Student: One lysine on a helix of the target is touched by both chains of the starting antibody fragment. The target is a HigA family addiction module antidote protein from Labilibaculum, or possibly one domain of it.

Its sequence is: MRQSITKAMKTIDNLTPYIATHLGEVLSDELEANGITQTEFSKTTGINKNLLTEIIEGKQNINGELSIMLEQALGIHAEYWLELQKNYESDRTKIEVTNKAC

The starting Fv is: VH: QVQLVQSGAEVKKPGASVKVSCKASGYTFTDDGLNWVRQAPGQGLEWMGWISPGLGFINYAQKVQGRVTMTADTSTSTAYMDLRSLRSDDTAVYYCARALDDDGVFLMDVWGQGTTVTVSS VL: DIVMTQTPLSLSVTPGQPASISCKSSQSLESADGPTFLYWYLQKPGQPPQLLIYKVSNRFSGVPDRFSGSGSGTDFTLKISRVEAEDVGIYYCMQDLNAPDTFGQGTKVEIK

Backbone model:
Amino acid sequence: MRQSITKAMKTIDNLTPYIATHLGEVLSDELEANGITQTEFSKTTGINKNLLTEIIEGKQNINGELSIMLEQALGIHAEYWLELQKNYESDRTKIEVTNKAC
Amino acid sequence: QVQLVQSGAEVKKPGASVKVSCKASGYTFTDDGLNWVRQAPGQGLEWMGWISPGLGFINYAQKVQGRVTMTADTSTSTAYMDLRSLRSDDTAVYYCARALDDDGVFLMDVWGQGTTVTVSS
Amino acid sequence: DIVMTQTPLSLSVTPGQPASISCKSSQSLESADGPTFLYWYLQKPGQPPQLLIYKVSNRFSGVPDRFSGSGSGTDFTLKISRVEAEDVGIYYCMQDLNAPDTFGQGTKVEIK
Repeated sequence: MRQSITKAMKTIDNLTPYIATHLGEVLSDELEANGITQTEFSKTTGINKNLLTEIIEGKQNINGELSIMLEQALGIHAEYWLELQKNYESDRTKIEVTNKAC
Repeated sequence: QVQLVQSGAEVKKPGASVKVSCKASGYTFTDDGLNWVRQAPGQGLEWMGWISPGLGFINYAQKVQGRVTMTADTSTSTAYMDLRSLRSDDTAVYYCARALDDDGVFLMDVWGQGTTVTVSS
Repeated sequence: DIVMTQTPLSLSVTPGQPASISCKSSQSLESADGPTFLYWYLQKPGQPPQLLIYKVSNRFSGVPDRFSGSGSGTDFTLKISRVEAEDVGIYYCMQDLNAPDTFGQGTKVEIK
């Protein structure tokens, strides 16, 4: 019992670190799955081509206006995109805290 | 051979509407987008918008948004640009141009012959 | 909107001599991990525009090598090494980094 709990706690500590997934990876996957190029997506949404690249690469977050543009273009609710972004920031913070505790 | 053939010249009064057609041939119509670009007499080129017949995407230039409708009929490989509430400053040659998606950019590689629209009272 | 400014607005050239056209954009046309969204078009008298150059310096298919493009950031140049009679027309630079697509005012090239 005690040794199993201690081993389970070590196993929890050695679980793979949470990977923080930026909404840009999900966006890139959606575009690829639907056969939409970044150039086409920039053109239809009006999102600047450089800004779109930065979002997809995880270098730039979105705001409410951009989340609505994503909903209008892809049919995925704006709240979903914002929740992905919120989860990314939370997960990144957890990873940072874990790394510093070592 | 890739071709874009446009409808003939139009003379309109202010407040009327005009619908310009652009018939595509020599490529798969749904594979590439189309731009609409106009040129007032003695002036430069002005982008009006873009349509993707295959994806159903449209983007209008803000200056003409609310007055323009771009459509595509895939069964006839024909795109249309409908401009409403015409004003004398809408007098221009209207072009359609293919938006070829190549190597990370759009190329306006093939242009229609142009359609002259004259708006006069 | 990105403003594209061309100079000169008019150019009169002796056949066989070089010509140079400047295009300046109100903001950089470069992307961080991608192309520079700068194009050149020629509109010959009585014709629709035709593509000459894309991505600053790439000649489109069938464009003679006497045409060359260069530049970066906000400053771009089209050069014609030896102007021929068939090169007469109005040259436009264009960007599509940002919607709306915008063109320069045009540079008219004539033979004197």

What surrounds that lysine?

Tutor: All structures and binding outcomes here are computational estimates, and none has been measured. Binder residues carry HC or LC for heavy or light chain, numbered sequentially along each. Your lysine, target Lys43, lies against HC Trp47, HC Trp50 and HC Phe106 and forms a salt bridge with LC Asp101. The HC also covers target Ile36, Thr39, Glu40 and Thr44, while the LC meets target Asn48, Lys49 and Asn50.

Student: HC Trp50, in CDR-H2, rests against target Lys43 and Thr44. What does W50M do?

Tutor: It is predicted to bind worse, so the start remains the running best. The variant cannot be placed reliably, but flexible methionine may be a poor substitute for a broad, rigid ring.

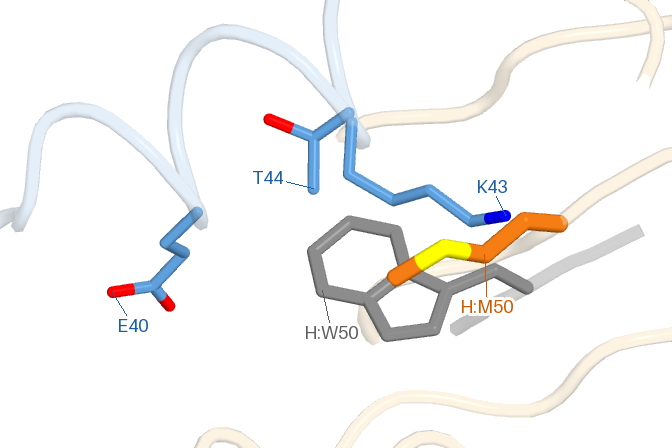
HC W50M is shown with target Glu40, Lys43 and Thr44, with the old side chain gray, the new one orange and target residues blue. Only one of the repeated predictions is pictured each time, with dashes for its possible hydrogen bonds; the text counts only contacts that most of the models share.

Student: In the same loop, HC Leu55 touches target Ile36. How about L55K?

Tutor: The predicted effect is positive, and this becomes the running best. HC Lys55 hydrogen-bonds to the backbone of target Gly35 and lies along Glu40, forming a salt bridge. Pairing with that acid probably helps, although HC Trp47 loses contact with target Lys43.

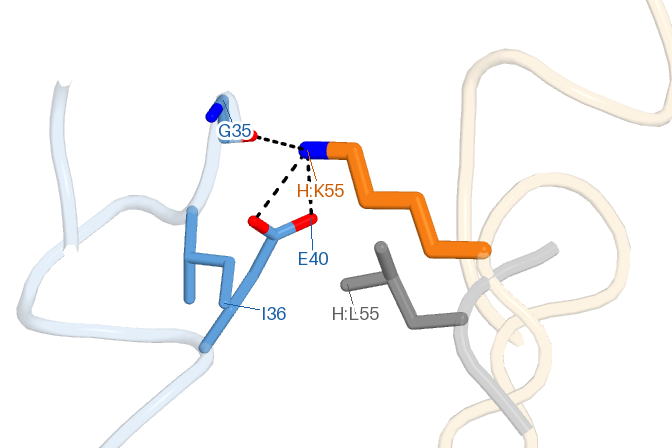
HC L55K is shown with target Gly35, Ile36 and Glu40.

Student: LC Leu97, in CDR-L3, leans on target Asn48 and bonds backbone to backbone with Lys49. What happens with L97Q?

Tutor: Predicted binding is about the same, so leucine stays. Glutamine keeps both contacts and adds a hydrogen bond to target Asn50, but bonds elsewhere to target Thr37 and Asn50 disappear, perhaps cancelling the gain.

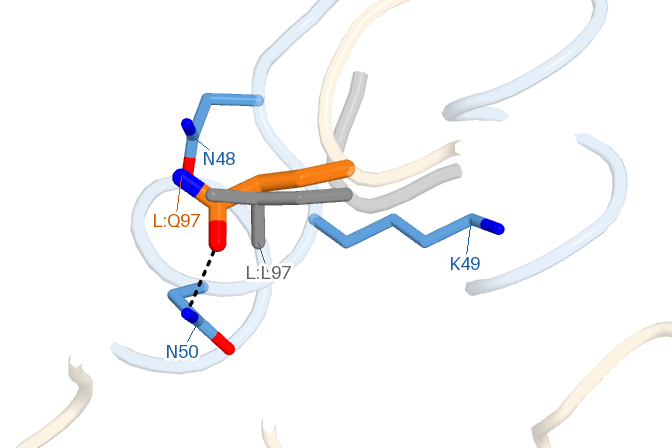
LC L97Q appears beside target Asn48, Lys49 and Asn50.

Student: HC Asn59, in CDR-H2, hydrogen-bonds to the backbone of target Lys43 and touches Thr44. And N59D?

Tutor: That variant is far less likely to bind, by the model, and is dropped. No dependable arrangement emerges. Asparagine can donate a hydrogen bond to a backbone carbonyl, whereas charged aspartate cannot, which may explain the loss.

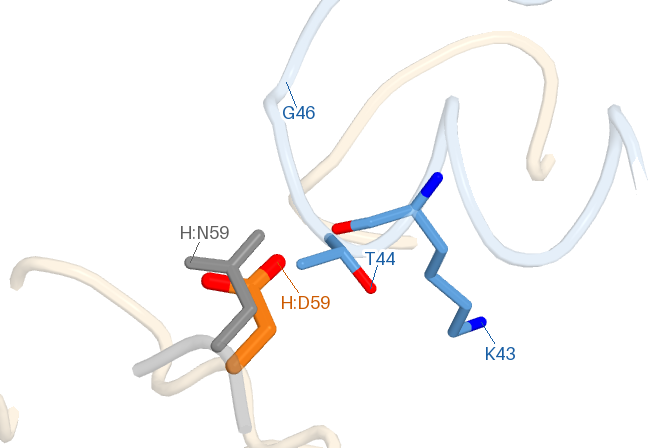
HC N59D is drawn with target Lys43, Thr44 and Gly46.

Student: Nearby, HC Phe57 covers target Ile36, Glu40 and Thr44. How does F57L fare?

Tutor: It is expected to be a stronger binder, and the mutation joins HC L55K in the running best. Leucine still reaches target Ile36 and Thr44. A smaller hydrophobic group may fit more comfortably, though the contacts alone don't explain the gain.

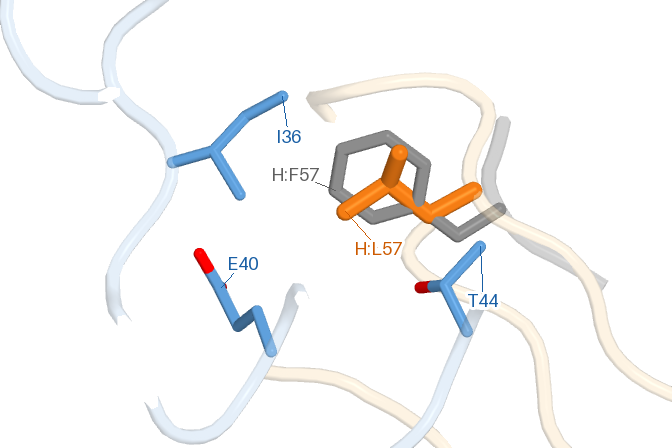
HC F57L is shown with target Ile36, Glu40 and Thr44.

Student: HC Trp50 now sits against target Glu40 and Lys43. What about W50F?

Tutor: The predicted effect is negative, so tryptophan stays. Phenylalanine touches both residues plus target Thr44, and new hydrogen bonds form nearby, but HC Asn35 loses its bond to target Lys43. The larger ring may support the surroundings of that lysine better.

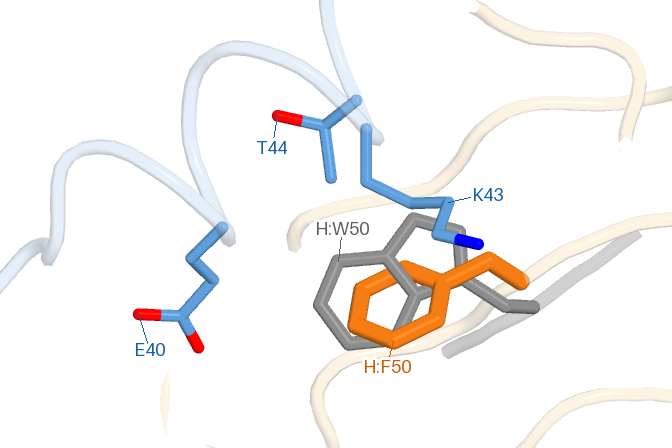
HC W50F appears with target Glu40, Lys43 and Thr44.

Student: LC Asp96, in CDR-L3, holds target Lys49 through a salt bridge and a backbone hydrogen bond. What follows from D96W?

Tutor: It is predicted to bind far worse and is set aside. Tryptophan lies against target Thr39 and Lys43 instead, and hydrogen bonds elsewhere to target Thr37 and Asn50 vanish. The new packing apparently cannot replace a charged partner for target Lys49.

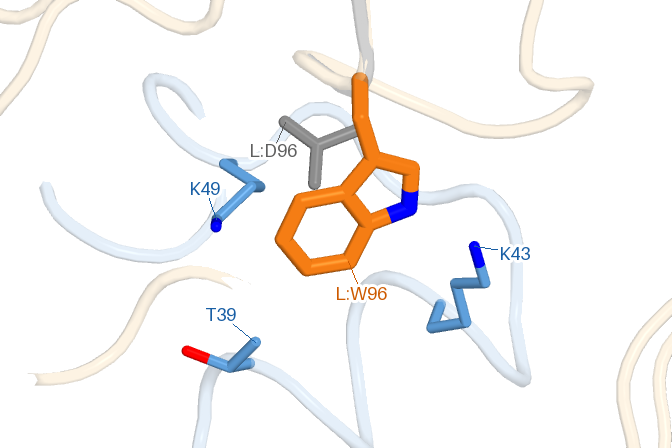
LC D96W is drawn with target Thr39, Lys43 and Lys49.

Student: HC Gly104, in CDR-H3, only grazes target Thr39. Does G104N change anything?

Tutor: The predicted effect is neutral, and glycine remains. Asparagine makes a backbone hydrogen bond with target Thr39 while HC Asp101 loses its bond to target Thr37, possibly an even trade.

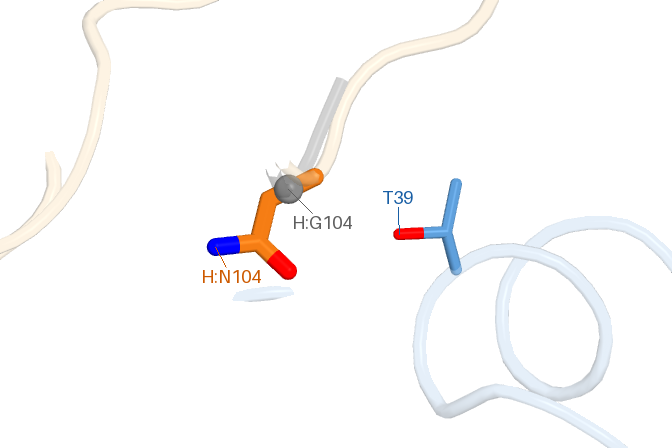
HC G104N is shown beside target Thr39.

Student: Further along that loop, HC Phe106 lies across target Thr39, Glu40 and Lys43. What does the F106T trial show?

Tutor: It is about as likely to bind, by the model, and is not carried forward. Threonine just brushes target Thr39 and Lys49, and hydrogen bonds elsewhere to target Lys43 and Thr37 are lost. HC Trp50 gains contact with target Thr44, but that hardly explains the tolerance.

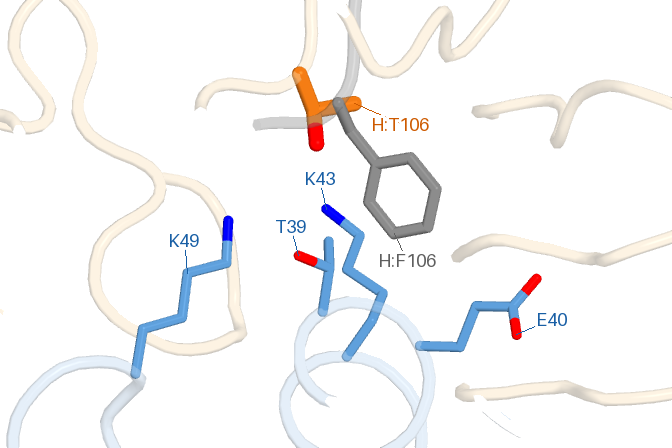
HC F106T appears with target Thr39, Glu40, Lys43 and Lys49.

Student: HC Asp101, also in CDR-H3, hydrogen-bonds to target Thr37 near the like charge of target Glu40. And D101R?

Tutor: It is predicted to bind about equally well, leaving the running best unchanged. Arginine forms a salt bridge with target Glu40, but the Thr37 bond goes, as does the bridge from LC Asp96 to target Lys49. These changes may balance.

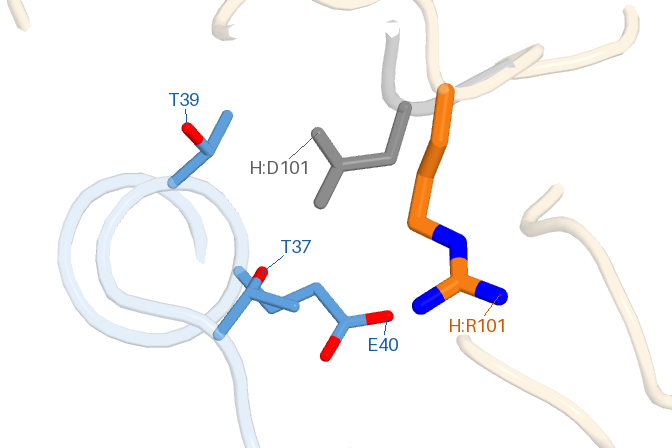
HC D101R is drawn with target Thr37, Thr39 and Glu40.

Student: Back at HC Trp50, against target Glu40 and Lys43, what does W50D give?

Tutor: A much weaker binder is expected, so it is discarded. There is no trustworthy structure to read. Aspartate removes the broad ring and could put negative charge beside target Glu40, both plausible costs.

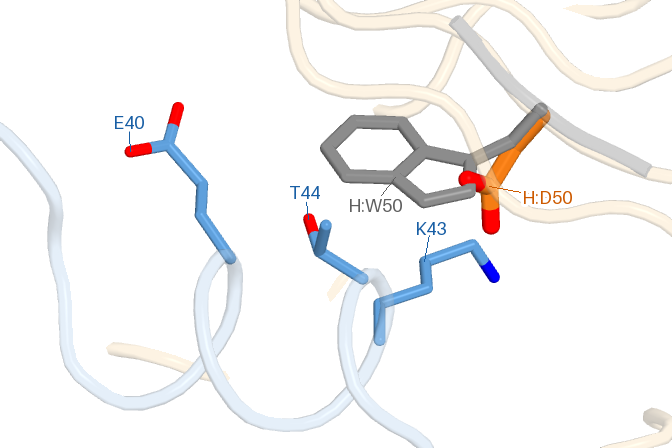
HC W50D is laid onto the earlier design's pose, with target Glu40, Lys43 and Thr44.

Student: HC Leu57 contacts target Ile36 and Thr44. How about L57R?

Tutor: The predicted effect is strongly negative, and leucine is kept. The binding geometry is uncertain, but a long, charged side chain probably suits this patch poorly, given that it accommodates leucine and phenylalanine.

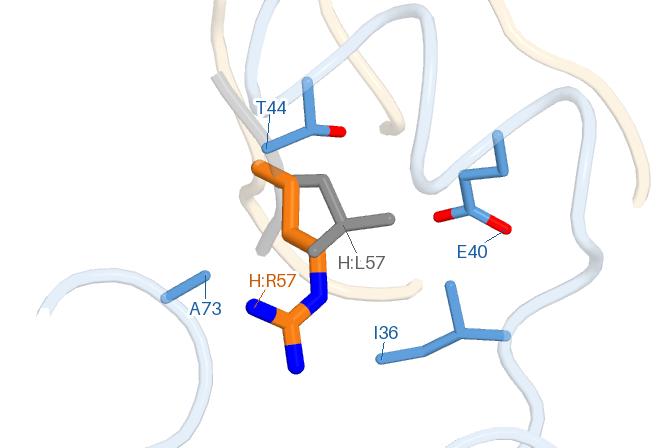
HC L57R is shown with target Ile36, Glu40, Thr44 and Ala73.

Student: HC Asp101 still bonds to target Thr37, close to Glu40. What happens with D101E?

Tutor: This is predicted to bind better and becomes the running best. Glutamate touches and hydrogen-bonds to both target Thr37 and Thr39. The like charge remains nearby, so the benefit probably comes from the longer reach to the threonines.

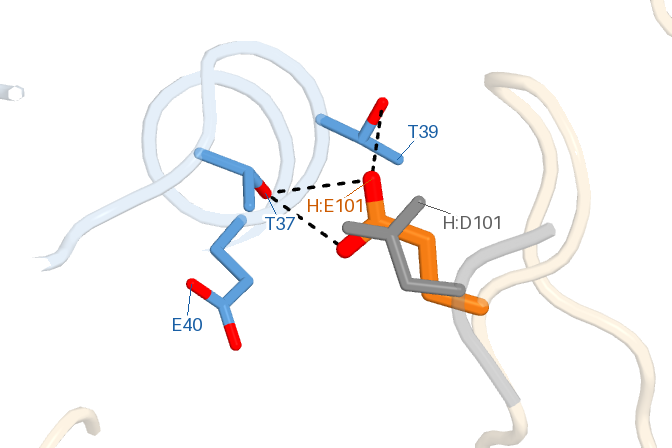
HC D101E appears with target Thr37, Thr39 and Glu40.

Student: LC Ala99, in CDR-L3, scarcely reaches target Lys43 and Gly46. What about A99V?

Tutor: Expected binding is essentially unchanged, so alanine stays. Valine settles against both residues, and HC Trp47 regains contact with target Lys43, but HC Asn35 loses its bond to that lysine. The extra bulk seems to rearrange contacts without net benefit.

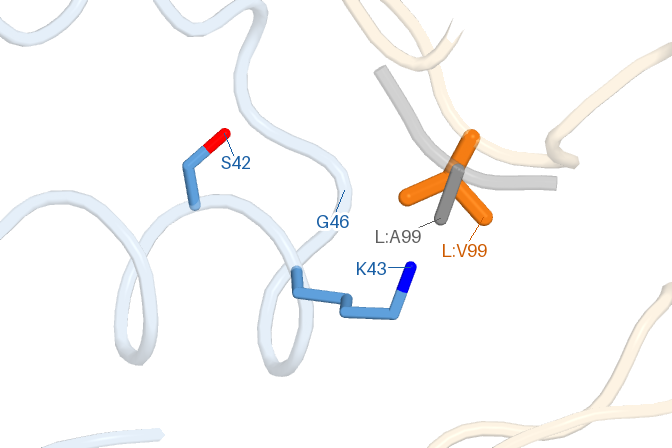
LC A99V is drawn with target Ser42, Lys43 and Gly46.

Student: Suppose HC Trp50, still resting on target Glu40 and Lys43, takes the mutation W50N?

Tutor: By the model, it is far less likely to bind, and tryptophan is retained. No reliable complex is predicted. Since asparagine is neutral, the common problem at this position appears to be losing the large aromatic surface.

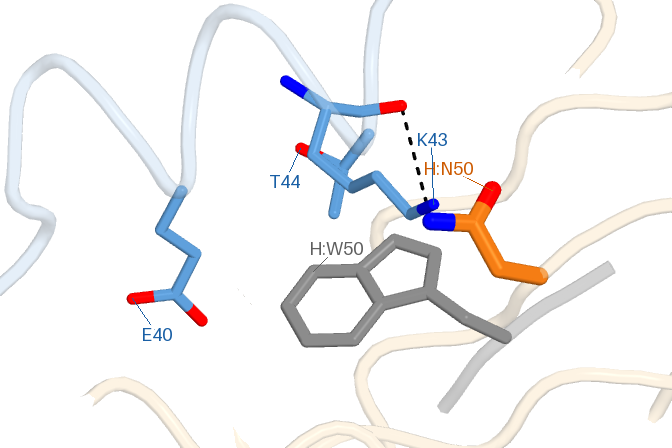
HC W50N is shown with target Glu40, Lys43 and Thr44.

Student: HC Lys55 bonds to the backbone of target Gly35 and pairs with Glu40. What does reverting it, K55L, do in this background?

Tutor: It is expected to be a weaker binder, so lysine stays. Leucine only skims target Asn34, Gly35, Ile36 and Glu40, and HC Leu57 loses a contact with target Glu40. This supports the idea that lysine's polar interactions matter.

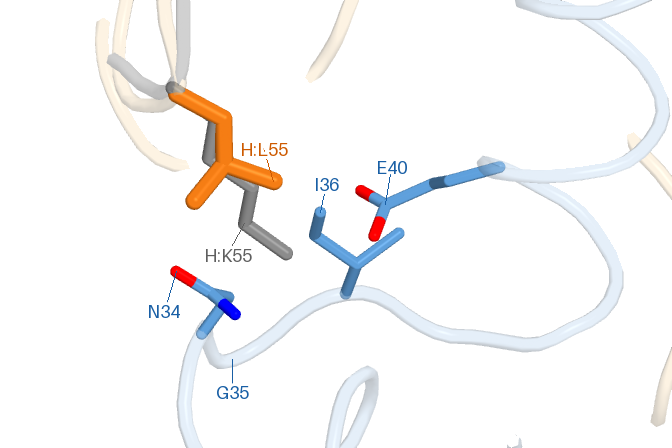
HC K55L appears with target Asn34, Gly35, Ile36 and Glu40.

Student: LC Glu30, in CDR-L1, has only glancing contact with target Asn50. And E30Y?

Tutor: The predicted effect is neutral, and the running best stands. Tyrosine makes a backbone hydrogen bond with target Asn50, and LC Ser31 switches from packing to hydrogen bonding there. A backbone bond needs no particular side chain, which may be why the ring adds little.

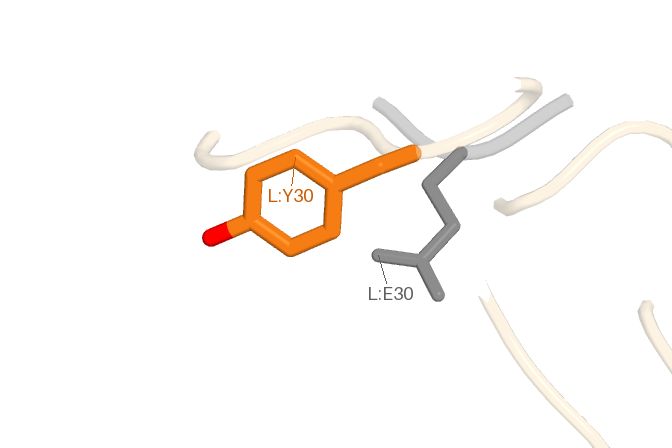
LC E30Y is shown with no target residue close enough to be drawn.

Student: LC Asn98, in CDR-L3, sits against target Asn48. How does N98Q fare?

Tutor: It is more likely to bind, by the model, and is carried forward. Glutamine keeps the packing and hydrogen-bonds to target Asn48, perhaps because its extra length positions the amide better. Elsewhere, LC Glu30 gains a backbone bond with target Asn50 and LC Leu97 closes on target Lys49, while LC Asp33 loses both its salt bridge to target Lys59 and its proximity to the like-charged target Glu57.

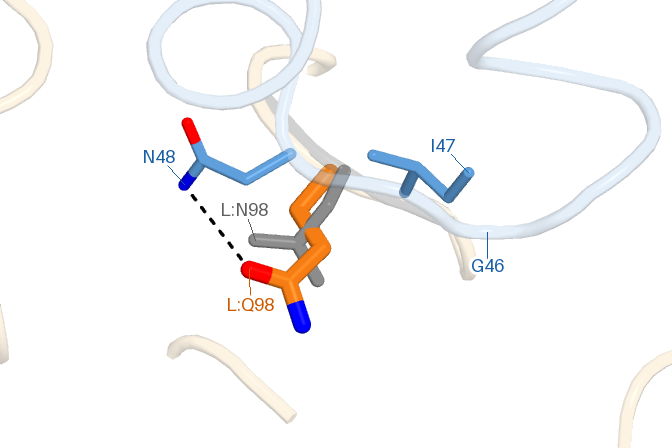
LC N98Q is drawn with target Gly46, Ile47 and Asn48.

Student: Which design is best overall?

Tutor: The one combining HC L55K, HC F57L, HC D101E and LC N98Q. It is predicted to bind far better than the start, with a confidently modelled interface.

Its sequence is: VH: QVQLVQSGAEVKKPGASVKVSCKASGYTFTDDGLNWVRQAPGQGLEWMGWISPGKGLINYAQKVQGRVTMTADTSTSTAYMDLRSLRSDDTAVYYCARALEDDGVFLMDVWGQGTTVTVSS VL: DIVMTQTPLSLSVTPGQPASISCKSSQSLESADGPTFLYWYLQKPGQPPQLLIYKVSNRFSGVPDRFSGSGSGTDFTLKISRVEAEDVGIYYCMQDLQAPDTFGQGTKVEIK

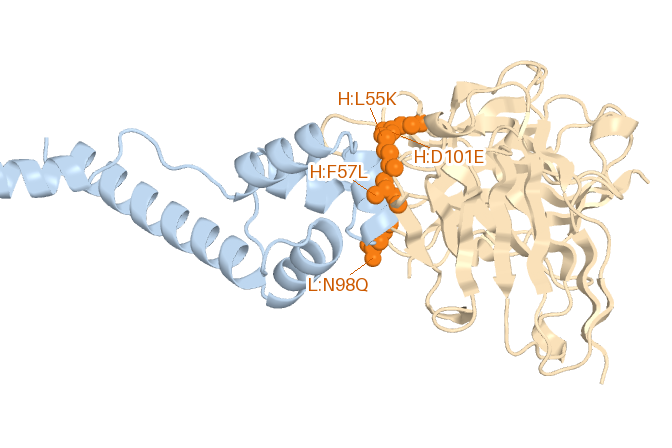
The whole final complex is shown with the target pale blue, the binder pale orange and side chains that differ from the start as orange spheres.

Student: So what does this target want from a binder?

Tutor: The predictions favor tryptophan at HC 50 against target Glu40 and Lys43, a medium-sized hydrophobic residue at HC 57 over target Ile36 and Thr44, and a hydrogen-bond donor at HC 59 for the target's Lys43 backbone. They favor matched charges, with HC Lys55 at target Glu40 and LC Asp96 at target Lys49. LC Asp101 also pairs with target Lys43, though no trial tests it. Longer polar side chains are preferred at two positions: HC Glu101 for target Thr37 and Thr39, and LC Gln98 for target Asn48.

The mutations tried at HC 104 and 106 and LC 30, 97 and 99 make little predicted difference. What the predictions argue against is shrinking HC Trp50, placing arginine at HC 57 or aspartate at HC 59, and trading the acid at LC 96 for aromatic bulk.